# Mutations in a minibinder against UPF0102 protein EQY75_00460

The target was UPF0102 protein EQY75_00460, from Flavobacteriaceae.

Target sequence: MKVQQELGKIGEDMAVEWLRNKGYSIMERNFRFGKAEIDILAEKEGILAVVEVKMRRRGYLGVLADAVSLKQRNRIIRAADHYVLANDLDVEVRFDVILLLHENQKFNLEHLKAAFSHYHQ

Starting binder sequence: MSALDKLIENLRKALERVAKGEEDATNVKYEVRFIVVDFLEETEGGERFPPDLQSYIKKVLNAPDMTPERAQRKFEDFLKLVEEYRRRQQ

Predicted complex (target, then binder):
């Protein structure tokens, strides 16, 4: 049994439920383009949220481990651009992170909107 | 404390919090899945346990679309199965 895969599934299911409760429509899960994989593509009011889900547990506070590397950012941006063009979408793209922390037998979810962008700021 | 004991204790605690109204029943399905993943990690996939226990574990991990009441009943049944297995090992 692949524990890391099961943890990822739990996190993604929770993130999808959270996004739906916030009014998002789920367009894709585990969208792949080349070497990139986007965990969730969700749309709300003309915004396409490109969401990376991170599950952390048991005193894990690695801020660097939560960061989306420059290489991964570039792959995600390229994959999102492809998705928008291939489906002829009229949307504004936003790159989000949903962080799930398991602590004391409870989950805490944080939705970090616009966690990264094209801009050099 | 053995992996099986931890599984039983953590399942009991999660279900009791729901029964007491201390936790949202929707949230318990994710917590129970997490508890099962911890058990599988500690037991390296749980391959040494009987097929009926392994089958129930798979059902718990793959049951995202249930009403809270149906999920709670299924998890209570799972707890009873695990408790019976432990009882037979003693």

All structures and outcomes below were predicted by computation, and none was measured in an experiment.

## 1. V37I+L40Q

V37I+L40Q, in binder helix 2, was expected to hurt binding relative to the starting design, which remained the current lead. Binder V37 had rested against target V3 and L7, whereas the larger isoleucine met target V3, E6 and I10. Binder L40 had covered target M1, but the polar glutamine found no stable partner, and binder L61 also lost target E6. Poorer nonpolar packing may explain the result, although neither mutation was tested alone.

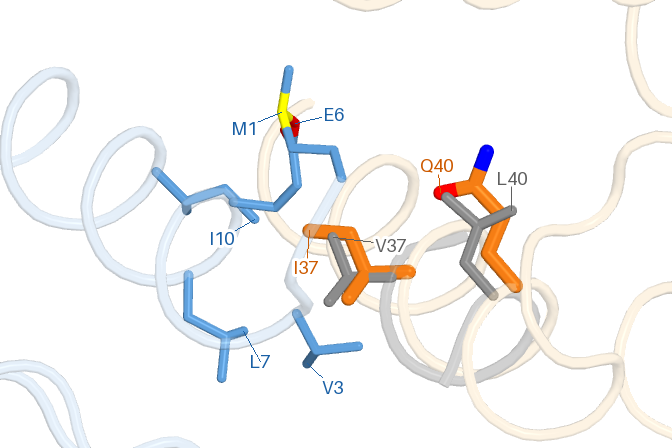
V37I+L40Q near target M1, V3, E6, L7 and I10, with old side chains in gray, new ones in orange and target residues in blue. In every panel, a dashed line is a polar contact in that particular model; the text counts only contacts that most of the models share.

## 2. E31K+D38L

The helix 2 pair E31K+D38L was expected to hurt severely. In the current lead, binder E31 hydrogen-bonded to target H102 and lay against target Q105, while binder D38 formed salt bridges with target R57 and R58. The candidate could not be placed reliably on the target, so its contacts were unknown. Reversing one negative charge and removing the other probably left these polar target residues poorly matched.

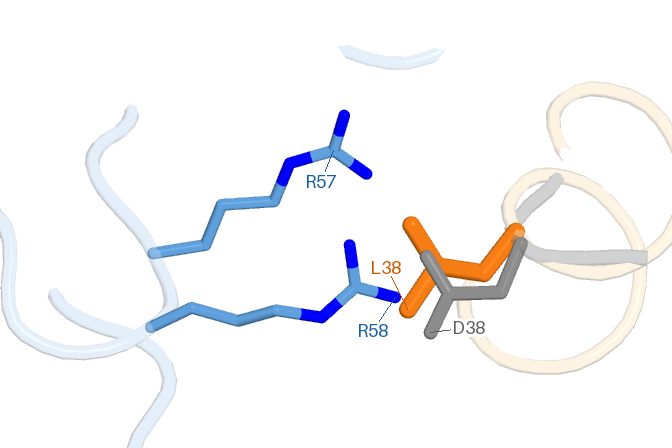
D38L beside target R57 and R58, with the candidate overlaid on the earlier design's pose.

## 3. E31S+F34N

E31S+F34N was also expected to hurt greatly. The ring of binder F34, in helix 2, had nestled among target L7, R57, H102 and F107. Asparagine offered a much smaller, polar surface there, and serine was probably too short to reach target H102 as binder E31 had. No dependable complex emerged, and the effects of the two mutations could not be separated.

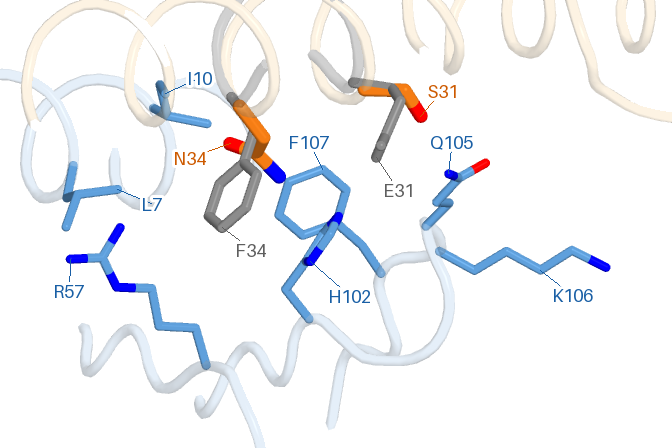
E31S+F34N superimposed on the earlier design's pose, near target L7, R57, H102, Q105 and F107.

## 4. R17N+E41I

R17N+E41I was expected to make little difference and was not kept. In binder helix 1, R17 had hydrogen-bonded to target Q105, which the shorter asparagine only grazed. Meanwhile, binder N10 gained a backbone hydrogen bond with that glutamine, and binder K13 settled against it. In helix 2, isoleucine preserved the contact of binder E41 with target V3 but gave up the salt bridges to target R57 and R58. The new helix 1 contacts, or a good nonpolar fit of isoleucine against valine, may have offset the losses.

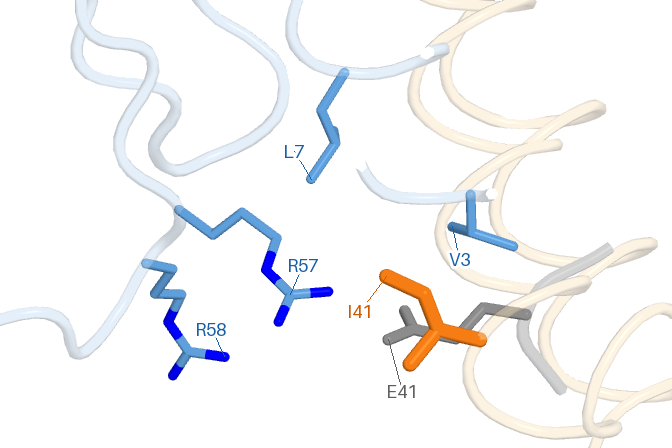
E41I with target V3, L7, R57 and R58.

## 5. K29Q+F34L

Combining two helix 2 mutations as K29Q+F34L was expected to hurt substantially. Binder K29 had only brushed target E17, whereas binder F34 had been surrounded by target side chains, including the rings of H102 and F107. The candidate had no convincing bound arrangement. Leucine is hydrophobic but lacks a broad aromatic face, which made F34L the likelier cause, though K29Q could have contributed.

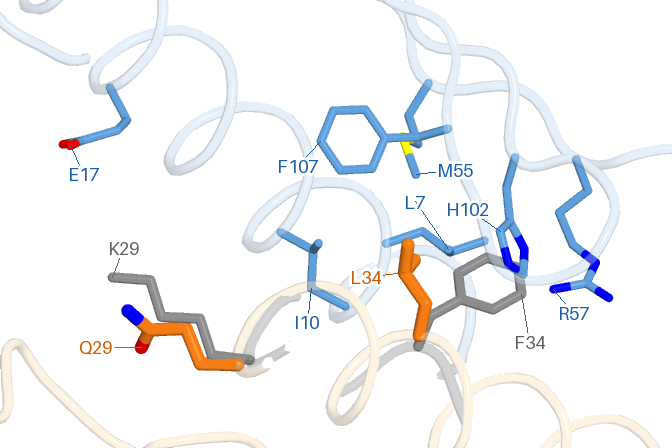
K29Q+F34L among target L7, E17, M55, R57, H102 and F107.

## 6. Y30L+E31H

Y30L+E31H was expected to hurt by a wide margin. Binder Y30, in helix 2, had spanned target I10, D13, M14, E17 and F107 and hydrogen-bonded to target E17. Leucine could supply neither its ring nor its hydroxyl, and histidine replaced the binder carboxylate that had engaged target H102. Either loss might explain why the candidate's position on the target became uncertain.

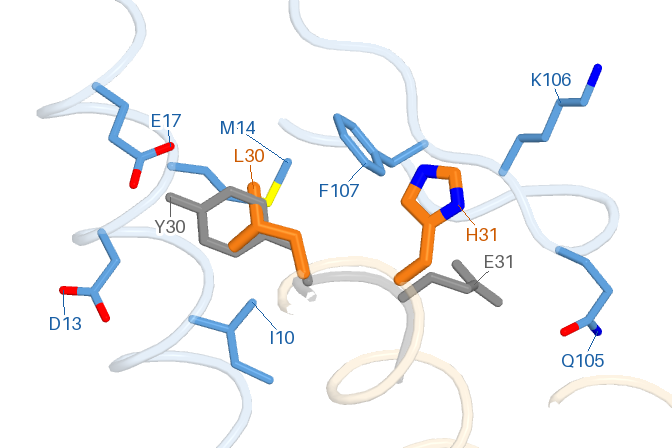
Y30L+E31H facing target I10, D13, M14, E17, Q105 and F107.

## 7. E41N

On its own, E41N was expected to hurt. The binder asparagine still touched target V3, but the salt bridges to target R57 and R58 disappeared. This suggested that the negative charge was useful. The earlier isoleucine candidate had lost the same bridges without a net penalty, perhaps because its nonpolar surface or its accompanying mutation gave compensation that was missing here.

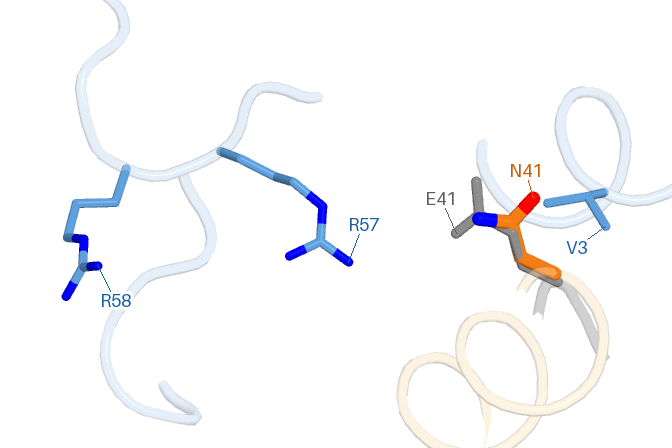
E41N next to target V3, R57 and R58.

## 8. G45L

The loop mutation G45L was expected to leave binding essentially unchanged, and it was not carried forward. Binder G45 had scarcely reached target M1, and leucine made fuller contact with it. Elsewhere, binder L61 in helix 3 lost its contact with target E6. These changes may have cancelled, or packing against the very end of the target chain may have been worth little.

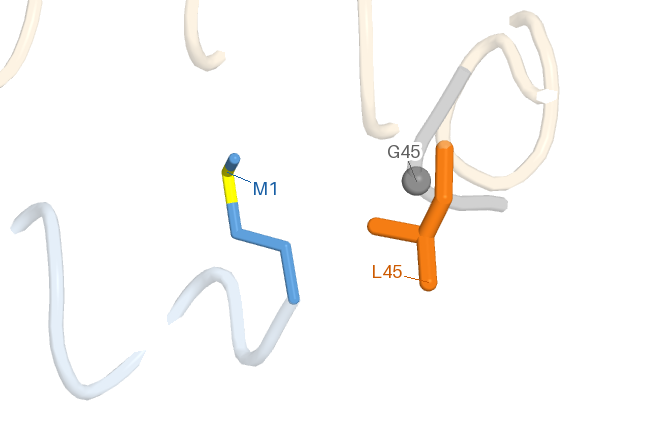
G45L alongside target M1.

## 9. Y30M

The single mutation Y30M was expected to hurt severely. No reliable binding geometry remained once the binder tyrosine was removed from the patch around target I10, M14 and F107. Methionine is flexible and nonpolar, and could not reproduce the hydroxyl's hydrogen bond to target E17. Hydrophobicity alone therefore seemed insufficient at binder position 30, although the roles of ring and hydroxyl were not distinguished.

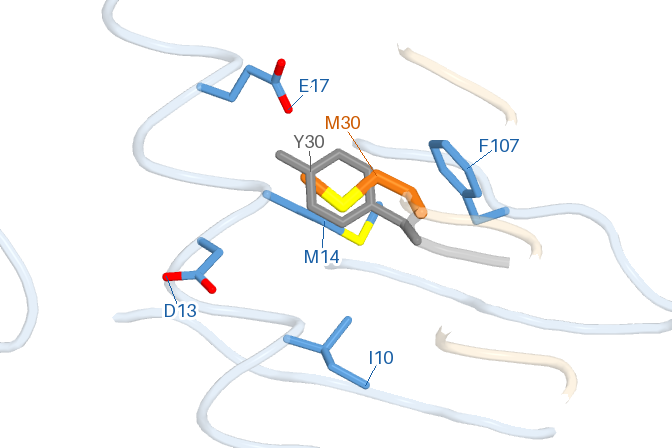
Y30M with target I10, D13, M14, E17 and F107.

## 10. E31A+R33A

Shortening two helix 2 side chains through E31A+R33A was expected to hurt greatly. Binder R33 had lain along target I10 and formed a salt bridge with target D13, a dual role suited to arginine's long stem and charged tip. Alanine could replace neither that bridge nor the hydrogen bond between binder E31 and target H102. The predicted complex was unreliable, plausibly because both polar anchors went at once.

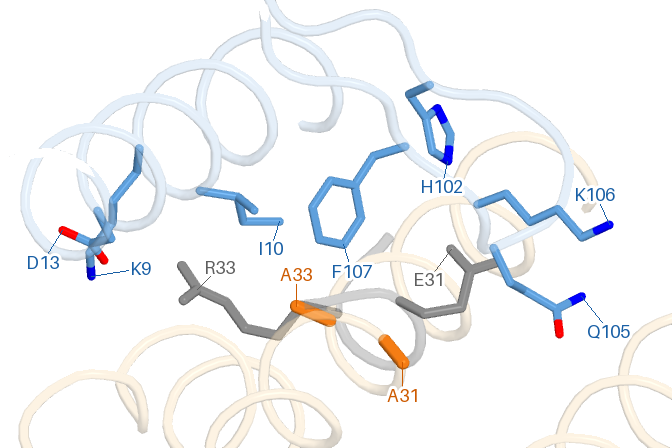
E31A+R33A near target I10, D13, H102 and Q105.

## 11. R33K+E41A

R33K+E41A was expected to hurt. The binder lysine stayed against target I10 but, despite its positive charge, did not retain the bridge to target D13. The alanine likewise stayed against target V3 while losing target R57 and R58, and binder E31 no longer packed against target H102. Lost charge pairing was a reasonable explanation, consistent with E41N, but the cost of R33K itself remained unknown.

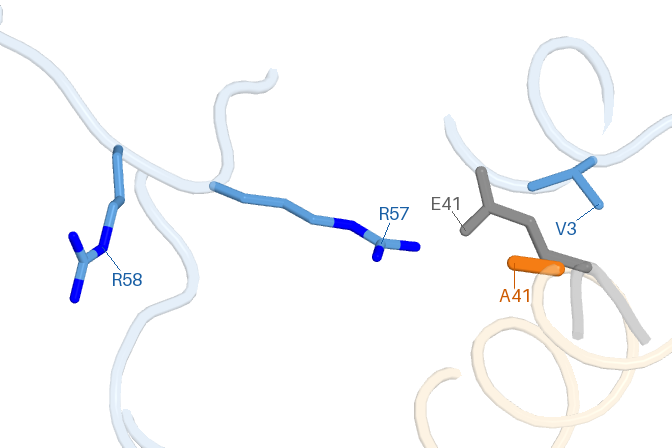
E41A opposite target V3, R57 and R58.

## 12. R33H+D38W

The candidate carrying R33H+D38W was expected to hurt binding heavily. Binder R33 had paired with target D13, and binder D38 with target R57 and R58. Histidine is shorter than arginine and mostly neutral, while tryptophan is bulky and uncharged. With no trustworthy placement of the candidate, lost salt bridges and possible crowding could only be inferred.

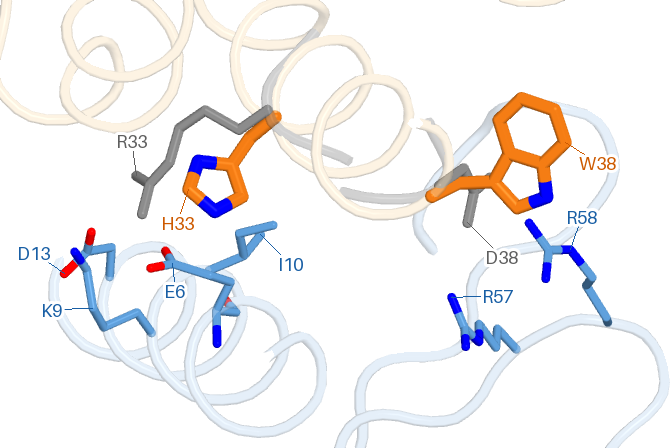
R33H+D38W laid over the earlier design's pose, near target I10, D13, R57 and R58.

## 13. E31D+F34Y

The chemically conservative pair E31D+F34Y was expected to hurt. The binder tyrosine kept phenylalanine's contacts with target L7, R57, H102 and F107 and added a hydrogen bond to target R57. The shorter aspartate lost the hydrogen bond to target H102 and only skimmed target Q105, K106 and F107. Binder R17 also lost its bond to target Q105. These changes pointed toward inadequate reach at binder position 31, without excluding a cost from the new hydroxyl.

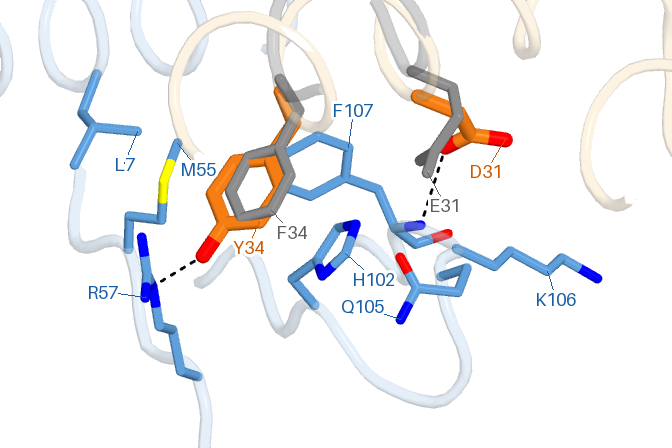
E31D+F34Y amid target L7, R57, H102, Q105, K106 and F107.

## 14. F34K

F34K alone was expected to hurt severely. It exchanged the binder ring enclosed by target L7, R57, H102 and F107 for a flexible, positively charged chain, and no credible complex was obtained. Lysine probably suited neither the nonpolar surfaces nor the nearby arginine. Together with the asparagine and leucine candidates, this supported a preference for an aromatic side chain.

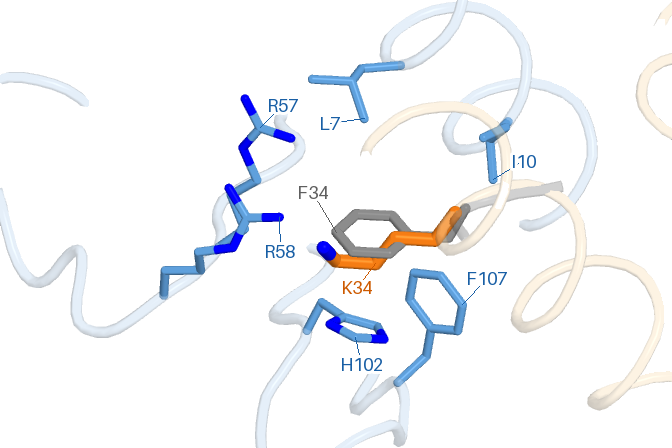
F34K placed on the earlier design's pose, among target L7, I10, R57, R58, H102 and F107.

## 15. K13Q+K58E

K13Q+K58E was expected to help, and this candidate became the current lead. In helix 1, binder K13 had made only glancing contact with target Q105, whereas glutamine hydrogen-bonded to it. Binder position 58, in helix 3, had no persistent target contact before or after, and binder L61 lost target E6. The new hydrogen bond was the most visible explanation, but the binder's more negative overall charge could also have mattered.

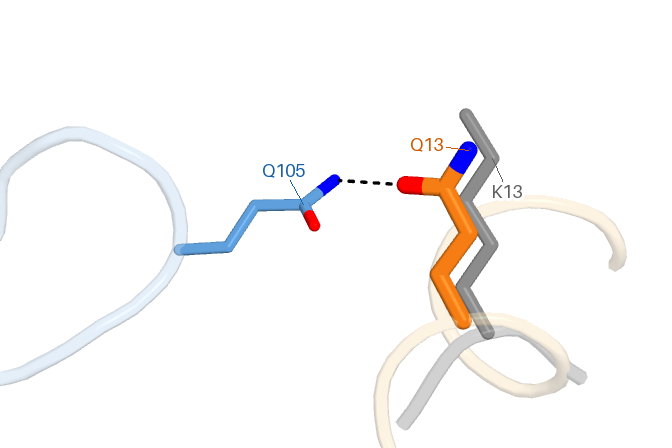
K13Q beside target Q105.

## 16. D38F

Introduced into the new lead, D38F was expected to hurt greatly. Binder D38 formed a salt bridge with target R57 in that design, and the phenylalanine candidate could not be positioned with confidence. This isolated mutation echoed the paired leucine and tryptophan mutations, suggesting that hydrophobic bulk was a poor substitute for a carboxylate facing this arginine.

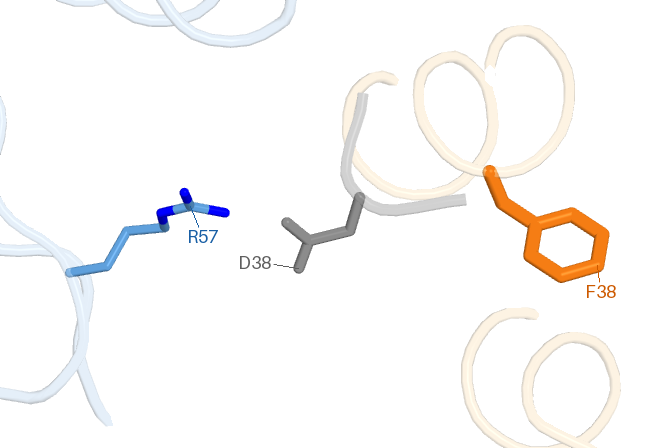
D38F and target R57, with the candidate superimposed on the earlier design's pose.

## 17. E31K+E41T

E31K+E41T was expected to hurt substantially. In the current lead, binder E31 hydrogen-bonded to target H102, while binder E41 touched target V3 and bridged to target R57. The candidate yielded no well-defined complex. Removing both acids and adding a lysine probably weakened the match to this partly basic surface, although neither mutation could be blamed individually.

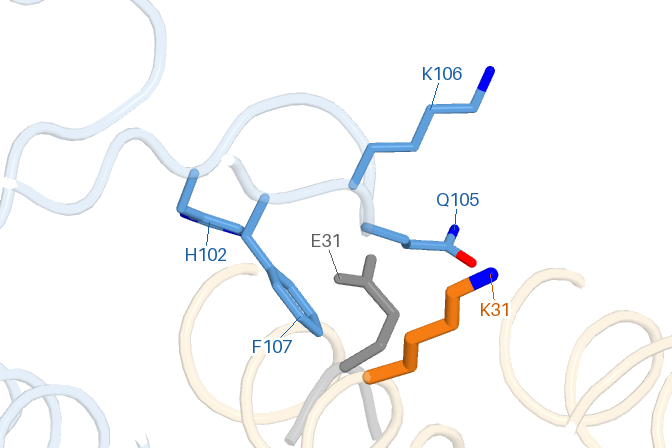
E31K near target H102, Q105, K106 and F107.

## 18. Q13S+D38E

Q13S+D38E was expected to help, and both mutations entered the current lead. Serine preserved the hydrogen bond from binder position 13 to target Q105, and glutamate preserved the salt bridge from position 38 to target R57. Binder F34 additionally reached target M55. The altered side-chain lengths may have let the ring settle more fully while both polar links held, but the gain could be assigned only to the pair.

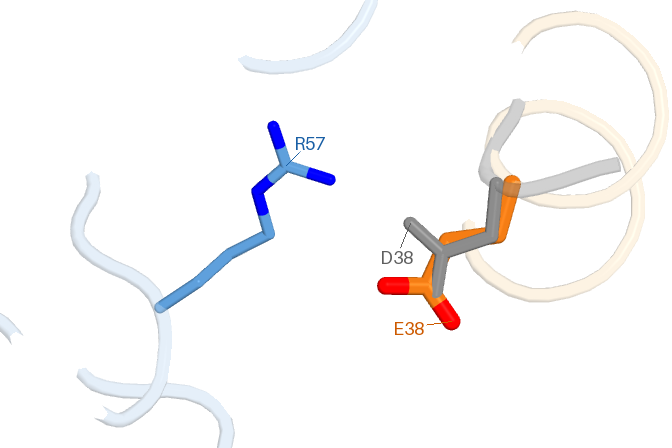
D38E facing target R57.

## 19. V28L

V28L, in binder helix 2, was expected to help and was retained. Neither valine nor leucine made sustained contact with the target. Elsewhere, binder E31 lost its packing against target Q105, and binder V37 lost target V3. The contacts did not explain the gain, and an effect on the binder's own fold, given leucine's greater helix propensity, remained conjecture.

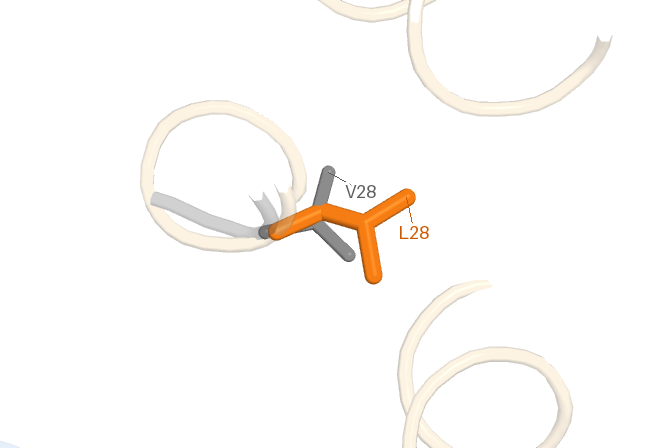
V28L, with no target residue close enough to be drawn.

## Final design and what the predictions favored

The best design carried K13S+V28L+D38E+K58E relative to the start, and together these mutations were expected to help binding greatly.

Final binder sequence: MSALDKLIENLRSALERVAKGEEDATNLKYEVRFIVVEFLEETEGGERFPPDLQSYIEKVLNAPDMTPERAQRKFEDFLKLVEEYRRRQQ

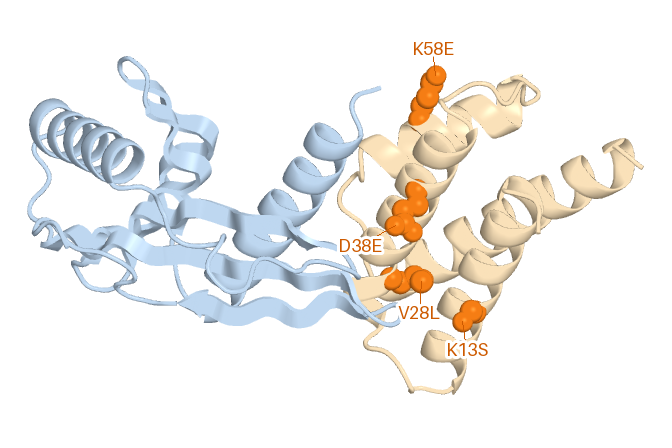
The whole final complex, with the target in pale blue, the binder in pale orange and the side chains of K13S+V28L+D38E+K58E as orange spheres.

The predictions favored an interface carried by binder helix 2, with two aromatic side chains at its center. Binder Y30 covered target I10, M14 and F107 and hydrogen-bonded to target E17 and the backbone of target D13. Binder F34 sat among target L7, M55, R57, H102 and F107. Nonpolar binder V37 and L40 extended this surface to target E6, L7 and M1.

Around the rings, the predictions favored complementary charges and hydrogen bonds. Binder K29 and R33 paired with target E17 and D13, respectively, binder E38 and E41 with target R57, and binder E31 with target H102. From helix 1, polar binder S13 and R17 held target Q105. Leucine was preferred to valine at binder position 28, outside the contact surface.

The clearest changes to avoid were loss of the ring at binder position 30 or 34 and hydrophobic replacement of the acid at 38. Every candidate that altered binder E31 or R33 also fared worse, though always with a second mutation present. Binder position 41 was more forgiving, but glutamate remained the best-supported choice there.